The starting design was a nanobody modelled against a helical face of a metalloprotease from Micrococcales.

Target sequence: MNESVSDVFAALVEQFHLGQTAEEAGWLIGEGLFTDQVEGTALRSLKAPGTAYNDDVLGRDPQPATMDGYVDTRDDNGGVHLNSGIPNHAFYLLAVQLGGYAWERAGRIWYDAITGSHVHTDTDFAGFAAATASAAESRYGKESEELKAVTAAWTEVGVLE

Starting nanobody: QVQLVESGGGLVQAGGSLRLSCAASGSTSDLFLMGWYRQAPGKERELVAAIFRKITITYYADSVKGRFTISRDNAKNTVYLQMNSLKPEDTAVYYCAALDFETNTTYWGQGTQVTVSS

Modelled complex:
Amino acid sequence: MNESVSDVFAALVEQFHLGQTAEEAGWLIGEGLFTDQVEGTALRSLKAPGTAYNDDVLGRDPQPATMDGYVDTRDDNGGVHLNSGIPNHAFYLLAVQLGGYAWERAGRIWYDAITGSHVHTDTDFAGFAAATASAAESRYGKESEELKAVTAAWTEVGVLE
Amino acid sequence: QVQLVESGGGLVQAGGSLRLSCAASGSTSDLFLMGWYRQAPGKERELVAAIFRKITITYYADSVKGRFTISRDNAKNTVYLQMNSLKPEDTAVYYCAALDFETNTTYWGQGTQVTVSS
């Protein structure tokens, strides 16, 4: 989860700096780092994990967008950099569903979740999804559009249900 | 309202170090993010580094990664930018900024000049 949280908040800082709405943003991490010889635009994408690059030498962006593509490996500390695409994509879906500026509601929900007592270094995706739902309920209410959007985002990526 | 006061700028030789400070006063309880922007003559202002108030997540521009370190002292409502291995390209006016996420308001300091001689 730590890698995903870093990517999410890096995207929020960039969007705030550029004055972008969730719909206007590129949702890219490491944009512009590639040379002209590399076929790709970024290291990672929250909007479309697995599509940031596809190059004859570097290969294809391996990040999954959903649990269907979850990488179960001993490499990379159990695939923490690879599988971070799943919660990254969930945040993207939430932010676009809510609209406006991503930091106003989606970012606040994530911030409340990670600063709360329910998220620890060993929290799995299901545990983090529950923490974000609890944060959305606490801030916006049990019947809120925000809580429904959080639940829908995690369902879409296959973490919930 | 929030007031930001920068200090620590100056003239330094390439390879040297400076430490910038930014003290926040006023209604600081709603601040989420504090950071440093810089603007060189004839260029657009760019975000250099940022730090969240309640979590240990930092942001750095690629051009300063590994050389600059942002830190905070929440008891003093102060953020710091430790700038090491300074290059002439780092010459700019450095502005402290603070973001209130609740209102989407950005507060700015007056700026402090950093000049790195070759």

Numbering runs sequentially along each chain, not by an antibody scheme. All structures and effects on binding were computed predictions, not measurements.

The nanobody's CDR2 lay across the target's Val5, Phe9, Val13, Tyr111 and Ile114, while CDR1 touched Val13 and Tyr111. CDR3 covered the target's Phe16, Trp103 and Glu104, and its Glu102 formed a salt bridge with Arg108. Framework residues Tyr37 and Leu47 rested on the target's His17. This design served as the first lead.

## Step 1: Two aspartates

The predicted effect of changing binder Phe32 to Asp and Phe101 to Asp was detrimental. The rings had packed against the target's Tyr111 and Trp103, respectively, and the variant could not be placed reliably. Charges probably suited those aromatic surfaces poorly.

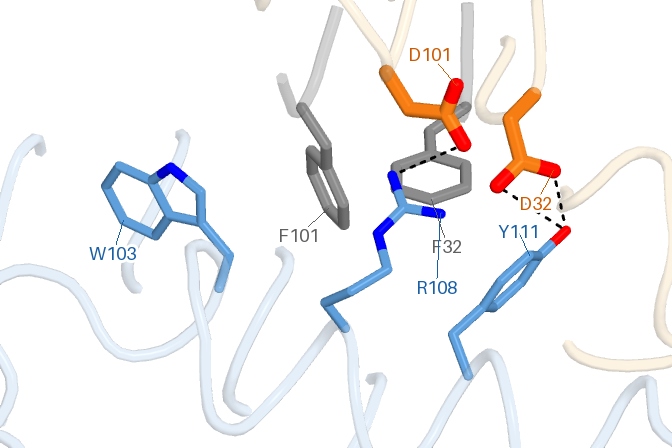
Phe101 to Asp and Phe32 to Asp near target Trp103, Arg108 and Tyr111, with old side chains gray, new ones orange and target residues blue. Only one of the repeated predictions is pictured each time, with dashes for its possible hydrogen bonds; the description keeps to bonds found in a majority of the models.

## Step 2: Positions 32 and 59

The model suggested that binder Phe32 to Gly with Tyr59 to Arg lowered affinity. Glycine removed the ring lying on target Tyr111, and arginine brought charge where tyrosine had covered target Val13. Either could have cost nonpolar packing, but no dependable arrangement emerged.

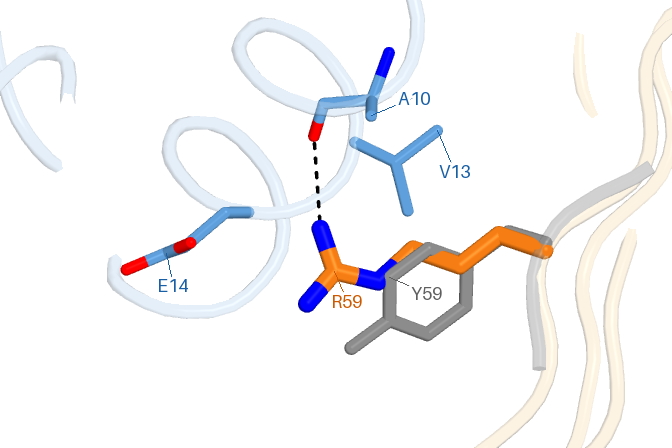
Tyr59 to Arg, with target Ala10, Val13 and Glu14.

## Step 3: Positions 31 and 104

Binder Leu31 to Ile with Asn104 to Ser came out level with the current lead in predicted binding. Neither residue at 31 held a steady contact. Asn104 had packed against and hydrogen-bonded to the target's Trp103 and Glu104. Serine kept only a bond to Glu104, so the rest seemed dispensable.

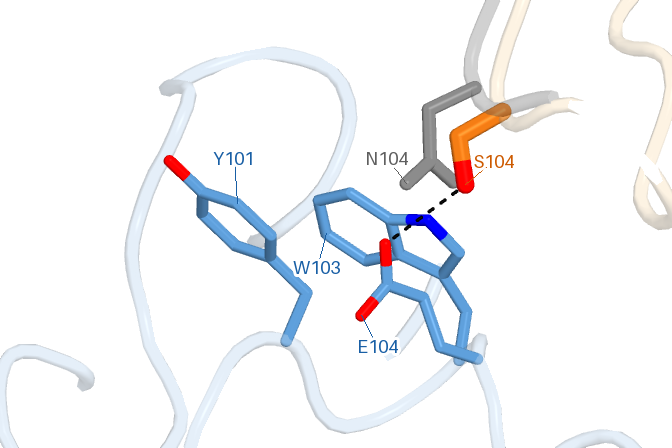
Asn104 to Ser, with target Tyr101, Trp103 and Glu104.

## Step 4: Positions 52 and 106

The variant with binder Phe52 to His and Thr106 to Asn had lower predicted affinity. Phe52 had covered the target's Phe9 and Val13, and Thr106 its Phe16. Both replacements added polarity, but without a trustworthy model of the complex the cause remained unclear.

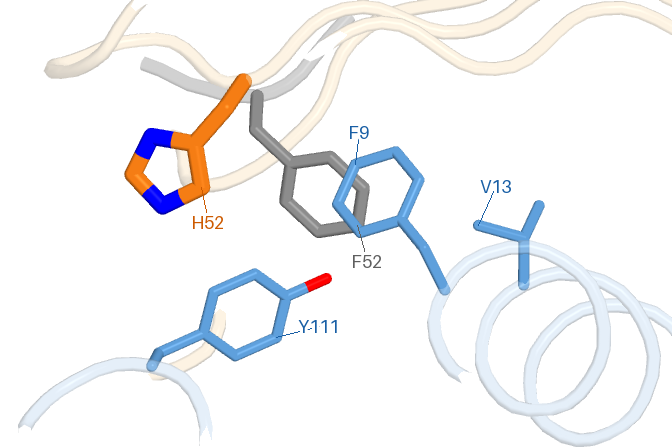
Phe52 to His, with target Phe9, Val13 and Tyr111.

## Step 5: A replacement in each loop

Binder Phe32 to Met, Ile55 to Asn and Asn104 to Trp together had an unfavorable computed effect. The binder's position became uncertain. Asparagine plausibly made a poor substitute for Ile55 against the target's Tyr111 and Ile114, though losing the ring at 32 or adding bulk beside target Trp103 could also have mattered.

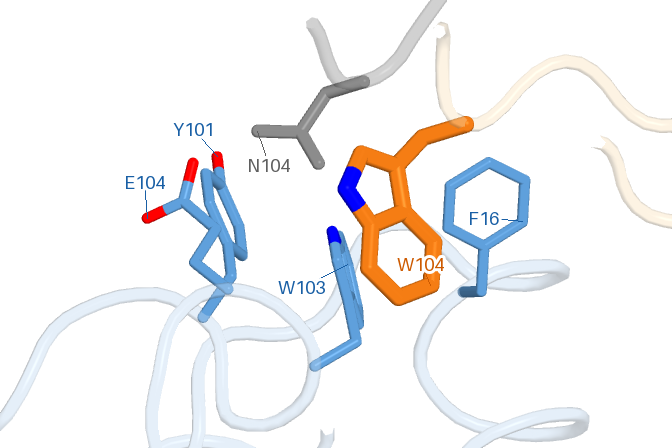
Asn104 to Trp, with target Phe16, Tyr101, Trp103 and Glu104.

## Step 6: Positions 54 and 104

According to the model, binder Lys54 to Arg with Asn104 to Tyr left affinity where it was. Arginine preserved the packing and backbone hydrogen bond to target Tyr111. Tyrosine lay against the target's Trp103 and Glu104, bonding to the latter's backbone, while binder Phe101 lost touch with Trp103. The changes may have offset each other.

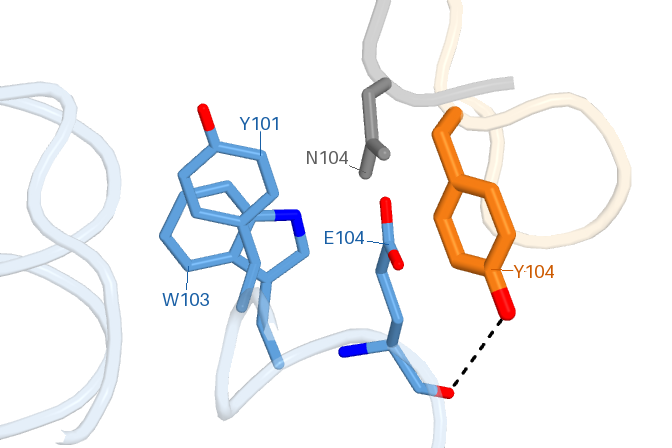
Asn104 to Tyr, with target Tyr101, Trp103 and Glu104.

## Step 7: Three aromatic side chains

Predicted binding for binder Lys54 to Tyr, Leu99 to Phe and Phe101 to Tyr fell below the current lead. The original residues had met the target's Tyr111, Phe16 and Trp103, respectively. Added bulk may have crowded the interface, but the complex was too uncertain to tell.

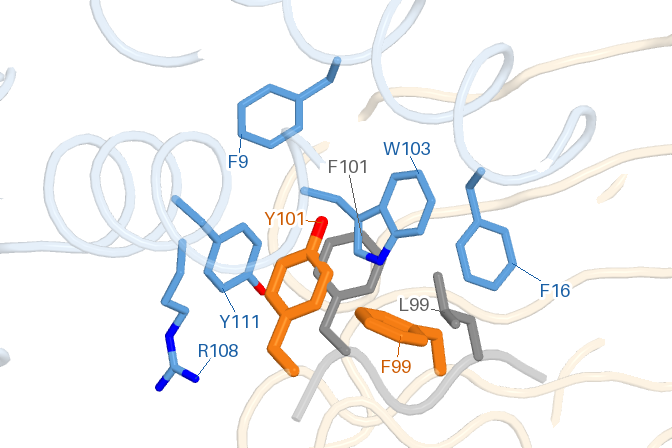
Phe101 to Tyr and Leu99 to Phe, with target Phe9, Phe16, Trp103, Arg108 and Tyr111.

## Step 8: Positions 53, 57 and 101

A variant combining binder Arg53 to Lys, Ile57 to Val and Phe101 to Tyr had similar predicted affinity. Binder Tyr101 left target Trp103 for Arg108 and Tyr111, hydrogen-bonding to Arg108 and Asp112. Perhaps offsetting this, Val57 only grazed the target's Ser6 and Phe9, where isoleucine had packed against Val5 and Phe9, and binder Ile55 lost target Ile114. Position 53 stayed peripheral.

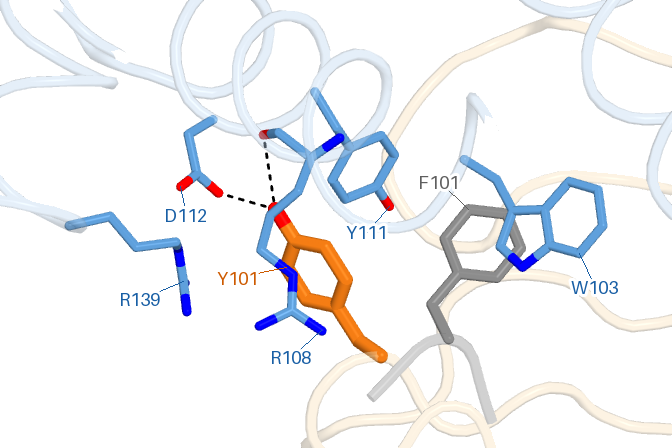
Phe101 to Tyr, with target Trp103, Arg108, Tyr111, Asp112 and Arg139.

## Step 9: Positions 52 and 104

The computed effect of binder Phe52 to Ile with Asn104 to Phe was neutral. Isoleucine kept target Phe9 and exchanged Val13 for Tyr111. Phe104 rested on the target's Trp103 and Glu104 without hydrogen bonds, suggesting that packing could stand in for them.

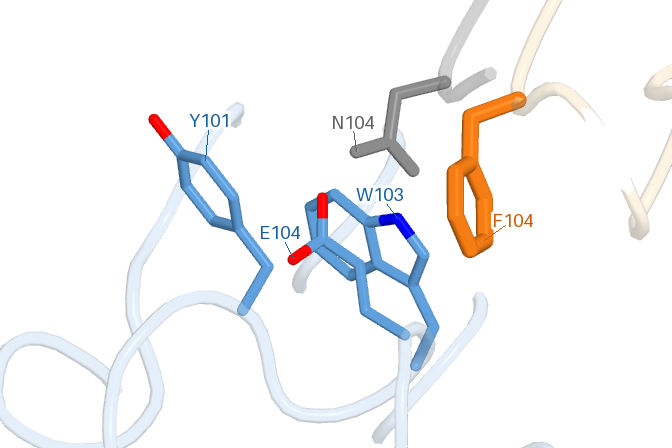
Asn104 to Phe, with target Tyr101, Trp103 and Glu104.

## Step 10: Opposite charges

The model indicated little change in affinity from binder Phe52 to Asp with Asn104 to Lys. Asp52 touched the target's Phe9 and Tyr111, hydrogen-bonding to the latter, and Lys104 formed a salt bridge with target Glu104. These gains may have balanced lost packing, since binder residues 52 and 33 left target Val13, and Ile55 left Tyr111.

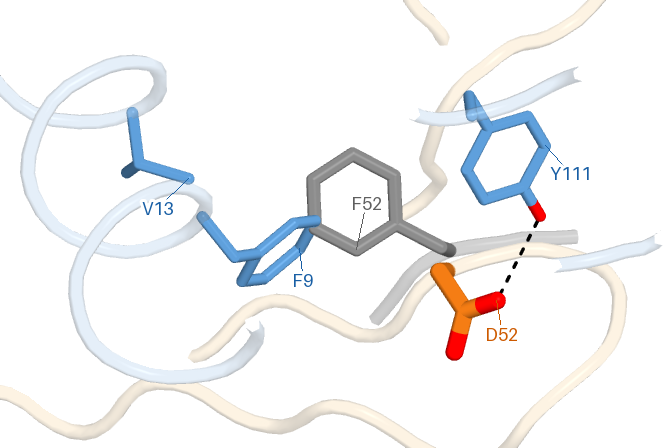
Phe52 to Asp, with target Phe9, Val13 and Tyr111.

## Step 11: Two isoleucines

Binder Phe52 to Ile with Phe101 to Ile ranked beneath the current lead in predicted binding, and no convincing placement was found. Ile52 had been tolerated in step 9, so suspicion fell on losing the ring that met target Trp103, although position 104 also differed between those variants.

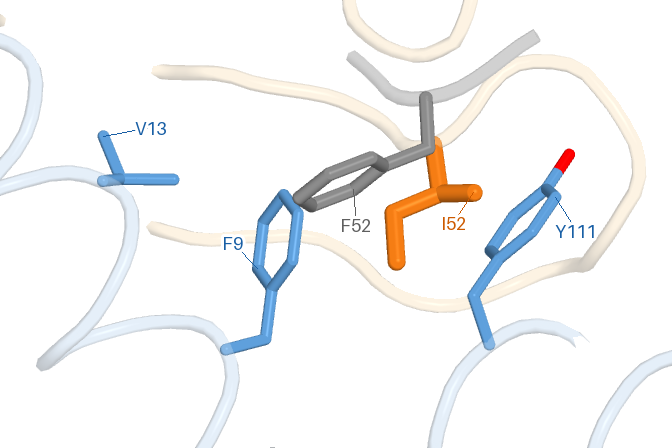
Phe52 to Ile, with target Phe9, Val13 and Tyr111.

## Step 12: Two tyrosines

The variant with binder Phe52 to Tyr and Asn104 to Tyr had higher predicted affinity and became the current lead. Tyr52 retained the packing on the target's Phe9 and Val13 and added a hydrogen bond to the Phe9 backbone. Tyr104 packed against target Glu104 and bonded to its backbone, without contacting Trp103. Since Tyr104 had featured in a neutral pair in step 6, Tyr52 was the likelier contributor, though it was never tested alone.

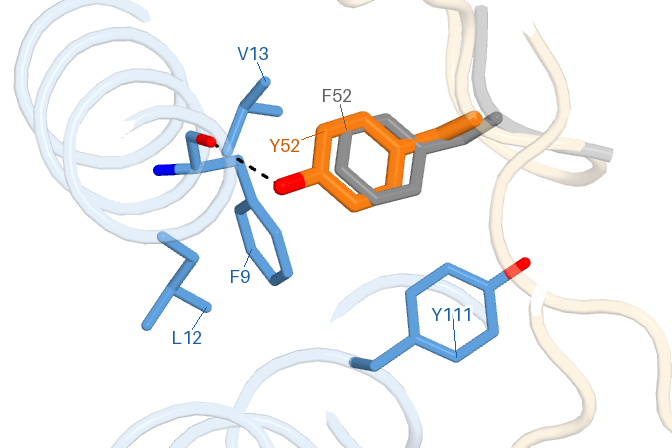
Phe52 to Tyr, with target Phe9, Leu12, Val13 and Tyr111.

## Step 13: Positions 99 and 101

The modelled effect of binder Leu99 to Trp with Phe101 to Gly was unfavorable. Tryptophan still met target Phe16. In the current lead, however, Phe101 lay against the target's Arg108 and Tyr111, whereas glycine merely brushed Arg108. Binder Phe32 also lost target Phe9. Reduced packing was a plausible explanation.

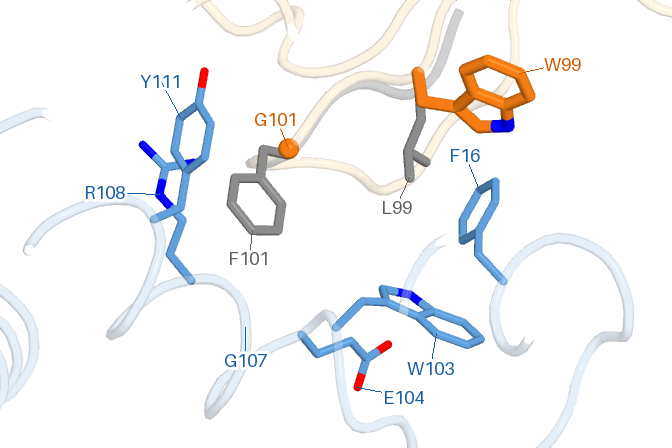
Phe101 to Gly and Leu99 to Trp, with target Phe16, Trp103, Glu104, Gly107, Arg108 and Tyr111.

## Step 14: Positions 54, 57 and 104

The model suggested that binder Lys54 to Asp, Ile57 to Val and Tyr104 to Ser raised affinity, and all three were carried forward. Asp54 made only glancing contact with the target's Tyr111 and Thr115, giving up lysine's packing and backbone bond. Val57 stayed on target Ser6 and Phe9, and Ser104 bonded to target Trp103 instead of Glu104.

CDR1's contacts shifted too. Binder Asp30 gained a salt bridge to target Arg108 and a backbone bond to Tyr111, and Leu31 settled on Tyr111. Meanwhile binder Phe32 left target Phe9 and Tyr111, and Phe101 left Arg108. The benefit may therefore have been indirect.

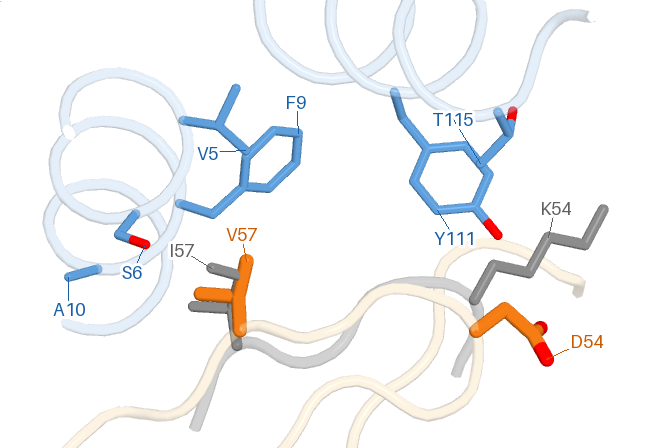
Ile57 to Val and Lys54 to Asp, with target Val5, Ser6, Phe9, Ala10, Tyr111 and Thr115.

## Step 15: Positions 33 and 99

Binder Leu33 to Val with Leu99 to Met placed above the current lead in predicted binding, and both were kept. Valine largely withdrew from target Val13, which binder Phe101 now reached, while methionine maintained the packing on target Phe16. A smaller neighbor and a more flexible one may have let the ring settle.

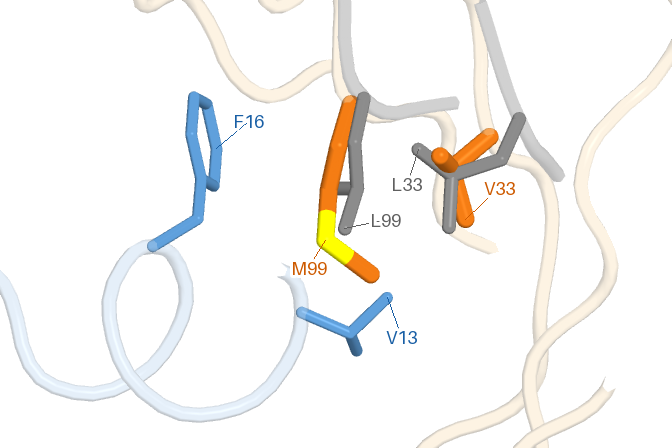
Leu99 to Met and Leu33 to Val, with target Val13 and Phe16.

## The resulting design

The step 15 variant was best overall, with far better predicted binding than the start and a moderately confident interface. It carried Leu33 to Val, Phe52 to Tyr, Lys54 to Asp, Ile57 to Val, Leu99 to Met and Asn104 to Ser.

Final nanobody: QVQLVESGGGLVQAGGSLRLSCAASGSTSDLFVMGWYRQAPGKERELVAAIYRDITVTYYADSVKGRFTISRDNAKNTVYLQMNSLKPEDTAVYYCAAMDFETSTTYWGQGTQVTVSS

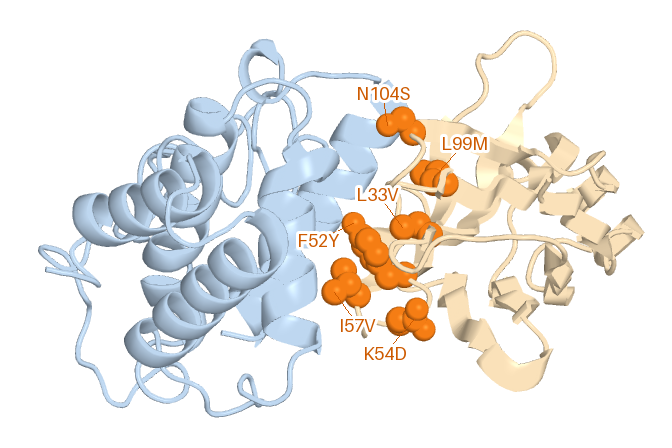
The whole final complex, with the target pale blue, the binder pale orange and side chains that differ from the start as orange spheres.

The predictions favored nonpolar cover for the target's helices, supported by polar contacts. Binder Tyr52 supplied both at target Phe9, with Ile55 and Val57 alongside and Tyr59 on Val13. Phe101 spanned the target's Leu12, Val13, Phe16 and Trp103, and flexible Met99 also lay on Phe16. Acidic binder residues 30 and 102 paired with target Arg108, and Leu31 covered Arg108 and Tyr111. In the framework, Tyr37 and Leu47 held target His17, and Asp62 bonded to the backbone of target Gly32 and Leu33. Binder position 104 accepted varied chemistry, with a small hydrogen-bonding serine sufficient.

The predictions argued against removing the binder's ring at 101 or placing aromatics at 99. Variants replacing Phe32 also fared worse, although its contacts later faded. Each warning remained tentative, because every such replacement came with others.